# Shaping a nanobody against a DUF1565 domain-containing protein

The target is a DUF1565 domain-containing protein from Methyloceanibacter.

Target sequence: MTWYVDPKTGLDSNDGRTPETAFKTLSHAIGAASKGDTVLLAAGAYDQDLPRLVGAARVARVTVGVVGGH

Starting nanobody, numbered sequentially rather than by an antibody scheme: EVQLVESGGGLVQPGGSLRLSCAASGRTSNILVMGWYRQAPGKGRELVAGILVLVNSTGYADSVKGRFTISRDNAKNTLYLQMNSLRPEDTAVYYCAFLRLGDGLSLDGAKDYWGQGTLVTVSS

Folding the sequences together gives this model.
Amino acid sequence: MTWYVDPKTGLDSNDGRTPETAFKTLSHAIGAASKGDTVLLAAGAYDQDLPRLVGAARVARVTVGVVGGH
Amino acid sequence: EVQLVESGGGLVQPGGSLRLSCAASGRTSNILVMGWYRQAPGKGRELVAGILVLVNSTGYADSVKGRFTISRDNAKNTLYLQMNSLRPEDTAVYYCAFLRLGDGLSLDGAKDYWGQGTLVTVSS
């Protein structure tokens, strides 16, 4: 599965399945993702994520990428 | 492995400025987060400023916005924190930290790397 994060327009109450229904935070997408999933990040300010990423537990085997990237 | 070495700390009067440097060496590919954290005596460690590298997004703690600027020099593998208009409450040990992803940009195998810290004291 592929999950979308957009800090500008996204909401963590969204389903995260399309760019138009993206989650707001990377942290939420990581919690929703299963092993082998991919999380794609849109451009924007990740203010809610930055305090939580370093030192967080990492149990999901998730790939992180950029929307429109290769 | 990644090795991080901070420098630039010291004693400064309120209103003064300091520039912290964090020299990174080793395997510096696949970095998701580069950040400055601080810990004051008797308090927990908190984010000061960070970069989410894949999207080149910067963020700041509210307490430092407008006064501190995070930047990096990729050619030198160095992260900077310019601290202006320093206040006594900025007194802390400042740490550089990198979050490096595993192969294939995977959170599996991701590791946190921390420097030893550099002390900043803001006092009259």

Nothing here is measured in a lab: structures are computed, and each effect reflects how a prediction model rates the interface.

## Around the target's T63–V64 strand

What does the substitution S106T in the binder's CDR3 do?

It leaves predicted binding essentially unchanged. S106 only grazes the target's R61, V62 and T63, and threonine likewise just brushes V62 and T63, though binder D108 gains packing against target A60. An extra methyl group apparently adds too little reach to matter. The starting sequence remains the working design.

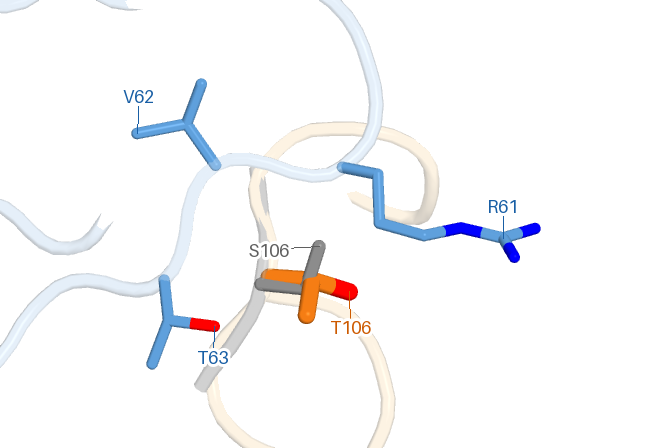
S106T beside target R61, V62 and T63, with the old side chain gray, the new one orange and target residues blue. Throughout, dashed lines are the polar contacts of just the one model drawn; the discussion ignores those that don't recur across predictions.

How does a variant with L54Y in CDR2 and L105V in CDR3 fare?

It gives a predicted loss and is set aside. Tyrosine lies against target V64 as L54 does, V105 keeps the backbone hydrogen bond to V64, and binder D108 adds one to target A60. These contacts do not explain the loss, and neither substitution can be singled out.

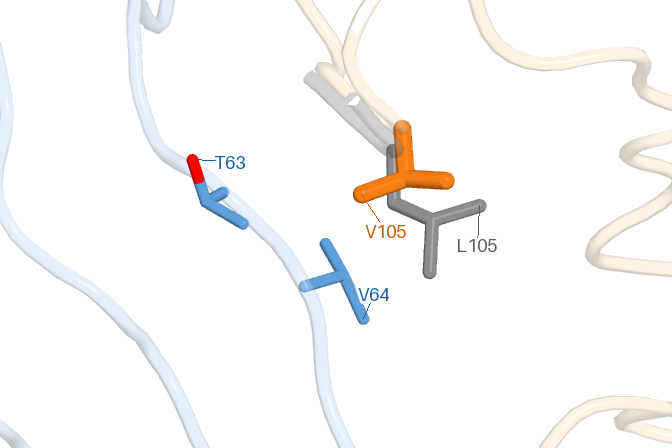
L105V with the target's T63 and V64.

What follows from giving CDR3 a small side chain through G104S?

Predicted binding stays about level, so G104 stays. Glycine and serine both skim target T63, which suggests that the hydroxyl has little to engage. Elsewhere, binder V33 gains packing with target L50 and binder D108 a backbone hydrogen bond with target A60, to no evident benefit.

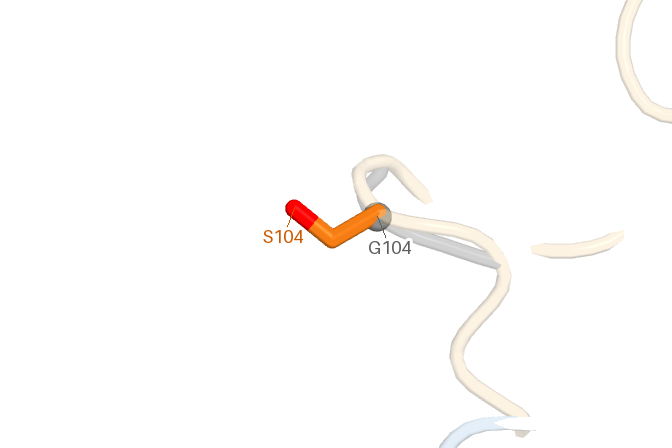
G104S, with no target residue near enough to draw.

## CDR2 and the target's Y46–P51 loop

What happens when L54P and G59T enter CDR2 together?

The pair is predicted to improve binding, and both join the working design. G59 has almost no contact with target D47 and L50, whereas threonine rests against both and hydrogen-bonds to D47. Its hydroxyl and methyl groups suit a spot where an acid neighbors a leucine.

Proline gives up leucine's packing on target V64 and only grazes V66. Binder L52 and L107 gain contact with target L50 and V62, respectively. Threonine looks the likelier contributor, but this variant does not separate the two.

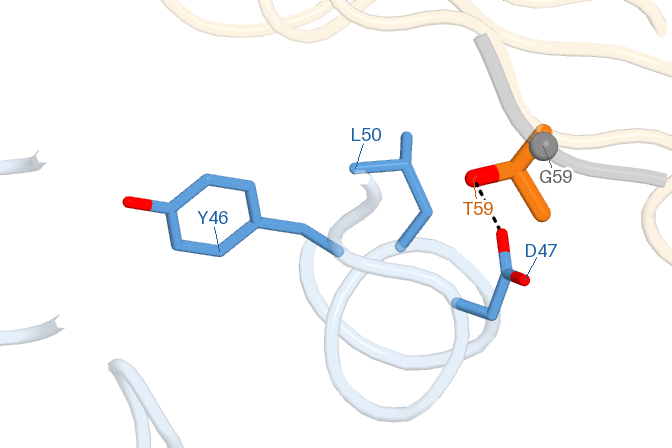
G59T beside target Y46, D47 and L50.

How does the interface respond to two aromatic substitutions, L52Y in CDR2 and K111W in CDR3?

The result is a large predicted loss, and neither is kept. In the working design, L52 sits against target Y46 and L50, while K111 has no consistent partner. The variant cannot be placed reliably on the target, so its contacts are unknown. Tyrosine may crowd the space that leucine fits, although tryptophan could also disturb CDR3.

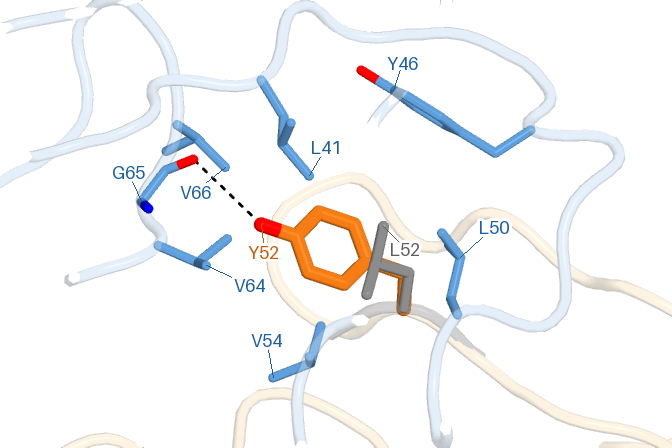
L52Y with target L41, Y46, L50, V54, V64, G65 and V66.

What is the effect of G50Q in the binder's CDR2?

It is expected to hurt badly, so glycine stays. Binder G50 scarcely meets target L50, while glutamine packs against it and hydrogen-bonds to the backbone of target P51. Binder L52 and S57 also pick up target L26 and Y46, respectively.

However, binder L47 loses target P51, binder L52 loses target L50, and binder T59 loses its hydrogen bond to target D47. The larger side chain seems to make its contacts by displacing well-placed neighbors.

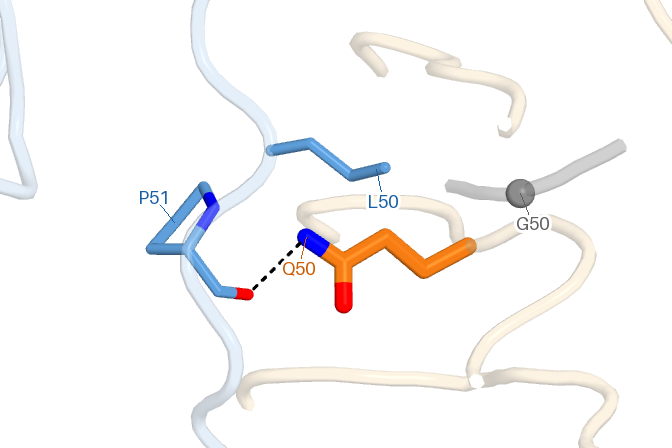
G50Q next to the target's L50 and P51.

## CDR3 along the target's R61–T63 stretch

What does a longer side chain do in CDR3, with S106M?

It brings a predicted gain, and M106 is carried forward. Where serine only brushes target V62 and T63, methionine lies across R61, V62 and T63. Its flexible, nonpolar chain plausibly reaches surface that serine and threonine cannot, since even arginine offers a hydrocarbon stem to lean on. Binder L99 also gains target V54, while binder L107 trades target V64 for R58.

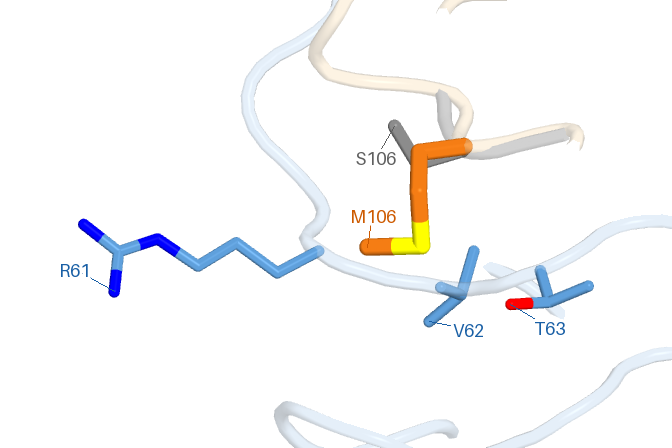
S106M alongside target R61, V62 and T63.

How does another hydrophobic residue compare, in M106I?

This substitution is predicted to impair binding severely, and methionine stays. Isoleucine retains the packing with target R61 but not with V62 or T63. Binder L99 also loses target V54, and binder D108 loses target V59. Hydrophobicity alone appears insufficient: like threonine, isoleucine branches close to the backbone and lacks methionine's reach.

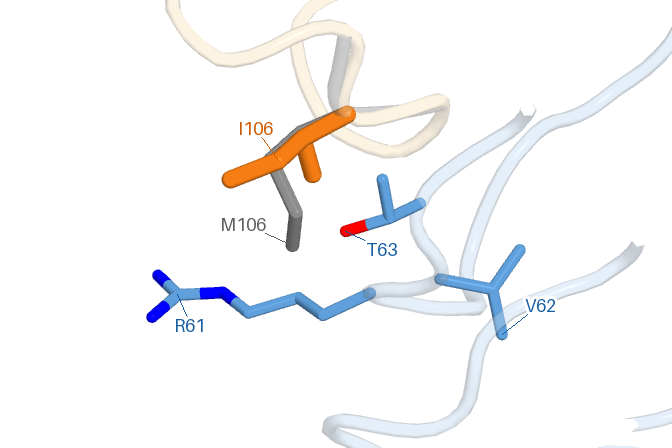
M106I alongside target R61, V62 and T63.

What if T59G and M106S restore two of the binder's starting residues?

The reversal gives a predicted loss and is not adopted. Glycine gives up the hydrogen bond to target D47 and the close fit against D47 and L50. Serine makes only glancing contact where methionine covers target R61 through T63. Several neighboring contacts also rearrange. Because P54 is still present, the result supports the joint value of T59 and M106, without dividing it between them.

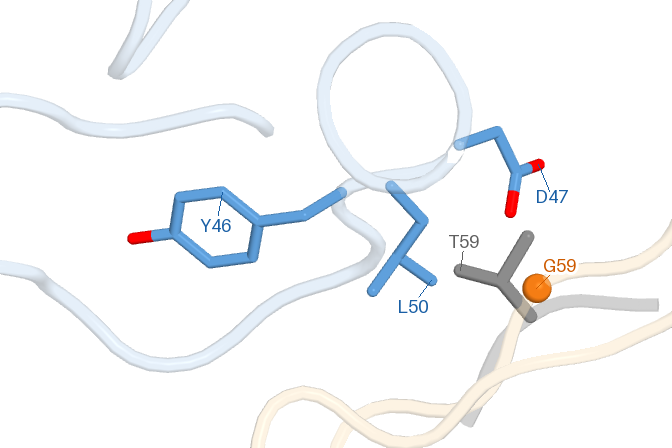
T59G near the target's Y46, D47 and L50.

## The target's surface from L50 to V64

What comes of placing an acid in CDR1 with V33E?

It is expected to hurt, and the working design keeps valine. V33 nestles against target L50, L53 and V54, whereas glutamate only skims them, and binder L99 loses its contact with target V54. This nonpolar patch probably offers a carboxylate nothing to repay the cost of leaving water.

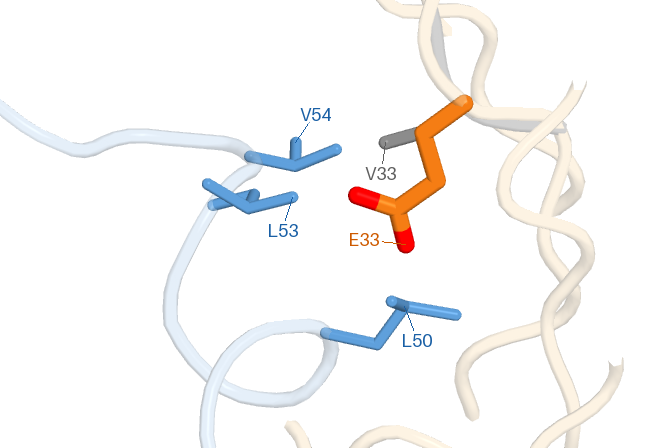
V33E with target L50, L53 and V54.

How do L32G in CDR1 and L105K and L107I in CDR3 act together?

They produce a large predicted loss and are discarded. In the working design, L105 and L107 form backbone hydrogen bonds with target V64 and V62, respectively, and L107 also leans on target I30, R58 and V62. Neither replacement holds a lasting contact, and G32 loses leucine's faint touch on target V64.

The binder shifts, bringing its I31 against target V64 and G65 while its V33, L47 and V55 lose contacts. Disrupted backbone pairing is a plausible cause, but no single substitution can be blamed.

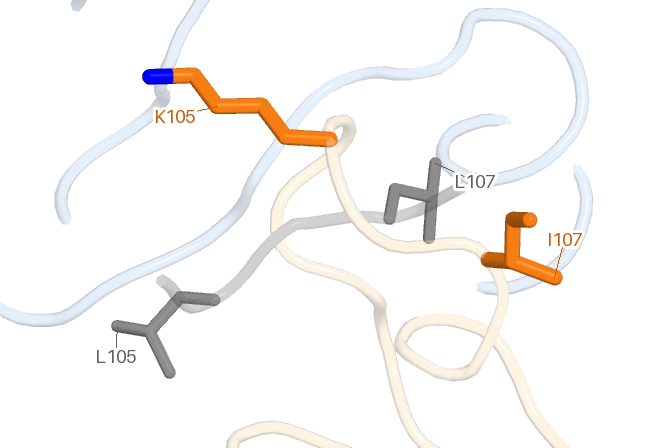
L107I and L105K, with the old binder laid onto the new pose and no target residue close enough to draw.

What results from L52S in CDR2 combined with A97L and L99A in CDR3?

The combination is predicted to impair binding greatly, and it is dropped. Beforehand, L52 contacts target Y46 and L50, L99 contacts target L53, V54 and R58, and A97 just reaches target V54. The variant has no dependable modelled arrangement. Shrinking both leucines probably strips away useful nonpolar surface, and the larger residue at 97 may add crowding.

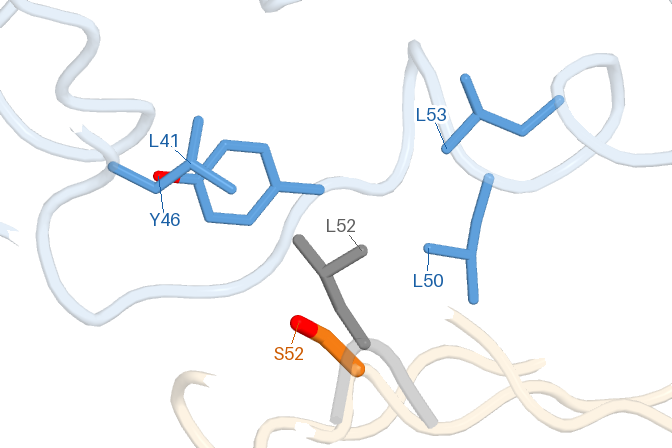
L52S, with the variant laid onto the earlier design's pose, beside target L41, Y46, L50 and L53.

How does a variant carrying P54A in CDR2 and L99D in CDR3 behave?

A large predicted loss follows, so both are left behind. Alanine, like proline, hardly meets target V66. Aspartate forms a salt bridge with target R58 but surrenders leucine's packing against L53, V54 and R58. The charge pair seems a poor exchange for covering that largely nonpolar surface, although losing proline's rigidity may also contribute.

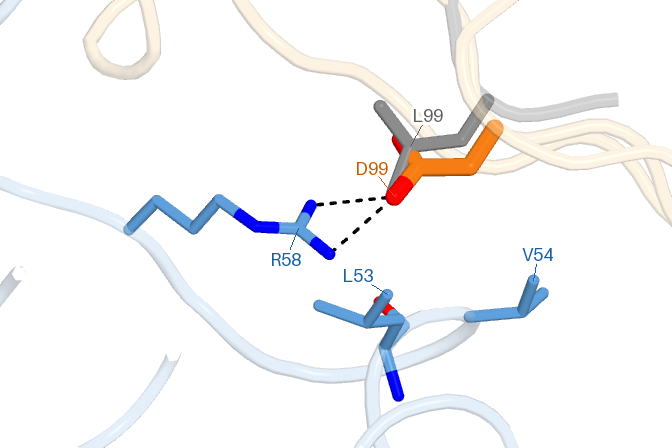
L99D with the target's L53, V54 and R58.

What does removing a CDR3 side chain through L101G do?

It is predicted to impair binding, and L101 stays. Leucine only brushes target V64, and glycine has no stable contact. The effects spread, however: binder V55, L99 and M106 lose target A43, V54 and V62, respectively, while binder L32 and L107 gain target V64. Leucine may help hold the loop in shape, a role that flexible glycine would fill poorly.

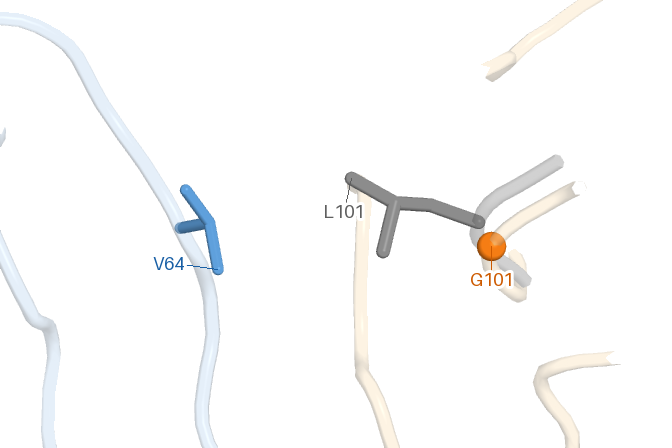
L101G near target V64.

What is the combined effect of L101F, D108E and D112K in CDR3?

Together they are expected to hurt, and none is retained. F101 packs against target V64, which leucine only grazes. E108 preserves the salt bridge to target R61 and the backbone bond to A60, but loses packing with V59 and A60. K112 replaces a salt bridge to target R58 with a nearby positive charge. Repulsion is a reasonable suspect, though it is not isolated, and binder V55, L99 and M106 lose contacts too.

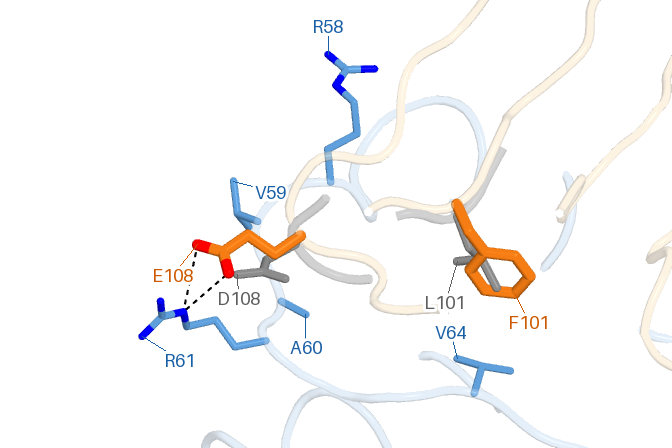
D108E and L101F with target R58, V59, A60, R61 and V64.

## Where CDR1 and CDR2 meet the target

What happens with L32P in CDR1 and T59E in CDR2?

This variant shows a large predicted loss and is rejected. In the working design, L32 lightly touches target V64, while T59 hydrogen-bonds to target D47 and rests on D47 and L50. No trustworthy placement emerges for the variant. Glutamate could repel target D47, and proline could distort CDR1, but both remain inferences.

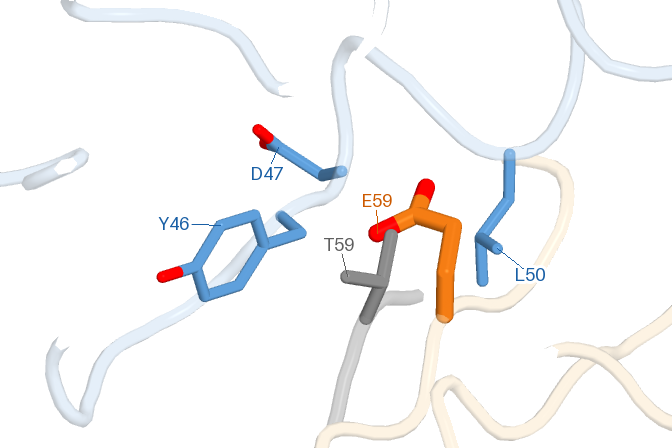
T59E beside target Y46, D47 and L50.

How do L32F in CDR1, L52V in CDR2 and L105M in CDR3 fare as a set?

They are expected to help, and all three enter the working design. L32 only grazes target V64, but phenylalanine settles against L26, L41, V54 and V64, a nonpolar cluster well suited to a broad ring. V52 maintains the packing with target Y46 and L50, and M105 maintains the backbone bond to target V64.

Binder Y37 gains a hydrogen bond to the backbone of target L50, and binder L101 closes onto target V64. Binder T59 switches its hydrogen bond from target D47 to the backbone of Y46, while binder D112 loses target V54 and G55. The ring is the most conspicuous change, but the gain belongs to the set.

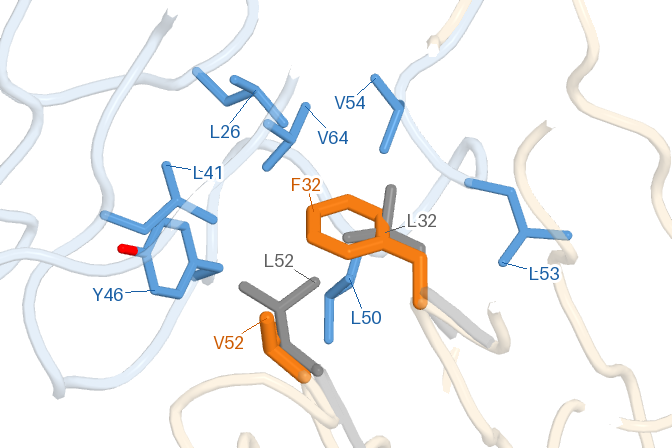
L52V and L32F among target L26, L41, Y46, L50, L53, V54 and V64.

What does exchanging that ring for a branched chain, F32I, do?

It causes a large predicted loss, so F32 stays. Isoleucine makes no steady contact where phenylalanine spans target L26, L41, V54 and V64. Binder L99 and A110 also lose their packing against target R58. This variant isolates position 32, and leucine's earlier marginal contact fits the same inference: the site favors the ring's size and shape over a smaller aliphatic chain.

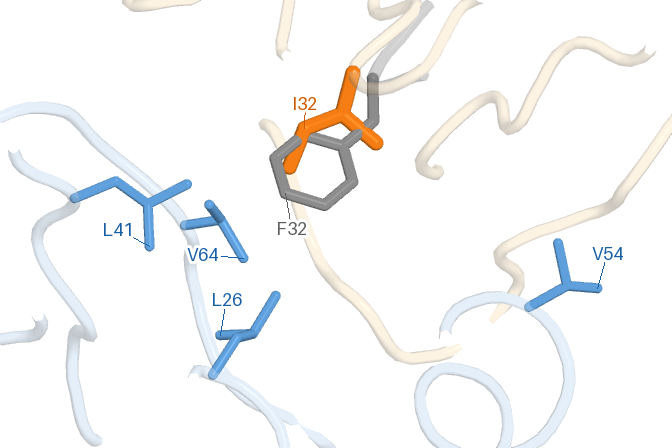
F32I with target L26, L41, V54 and V64.

## The whole interface

The best design overall carries L32F, L52V, L54P, G59T, L105M and S106M. It shows a large predicted gain over the start, with a confidently modelled interface.

Final sequence: EVQLVESGGGLVQPGGSLRLSCAASGRTSNIFVMGWYRQAPGKGRELVAGIVVPVNSTTYADSVKGRFTISRDNAKNTLYLQMNSLRPEDTAVYYCAFLRLGDGMMLDGAKDYWGQGTLVTVSS

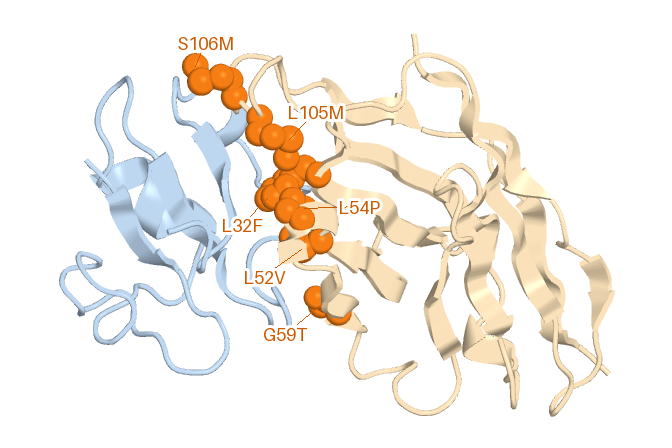
The final complex, with the target pale blue, the binder pale orange and side chains that differ from the start as orange spheres.

The predictions favor a binder that covers the target's nonpolar surface with side chains of suitable shape. Single substitutions support phenylalanine at binder position 32 for the cluster around target L26 and L41, nonpolar valine at 33, long and flexible methionine at 106, and leucine over glycine at 101.

Combined substitutions suggest, less directly, an aliphatic residue at binder position 52, threonine at 59 and leucine at 99. The favored arrangement also pairs the backbone of binder M105 and L107 with target V64 and V62, and sets binder D108 and D112 opposite target R61 and R58.

The predictions disfavor glutamine's bulk at binder position 50, isoleucine at 32 or 106, and an acid at 33. They also caution against an acid at 59 or 99 and a positive charge at 112, although those appear only in combination. A new hydrogen bond or salt bridge is not expected to help when it comes at the cost of established hydrophobic packing.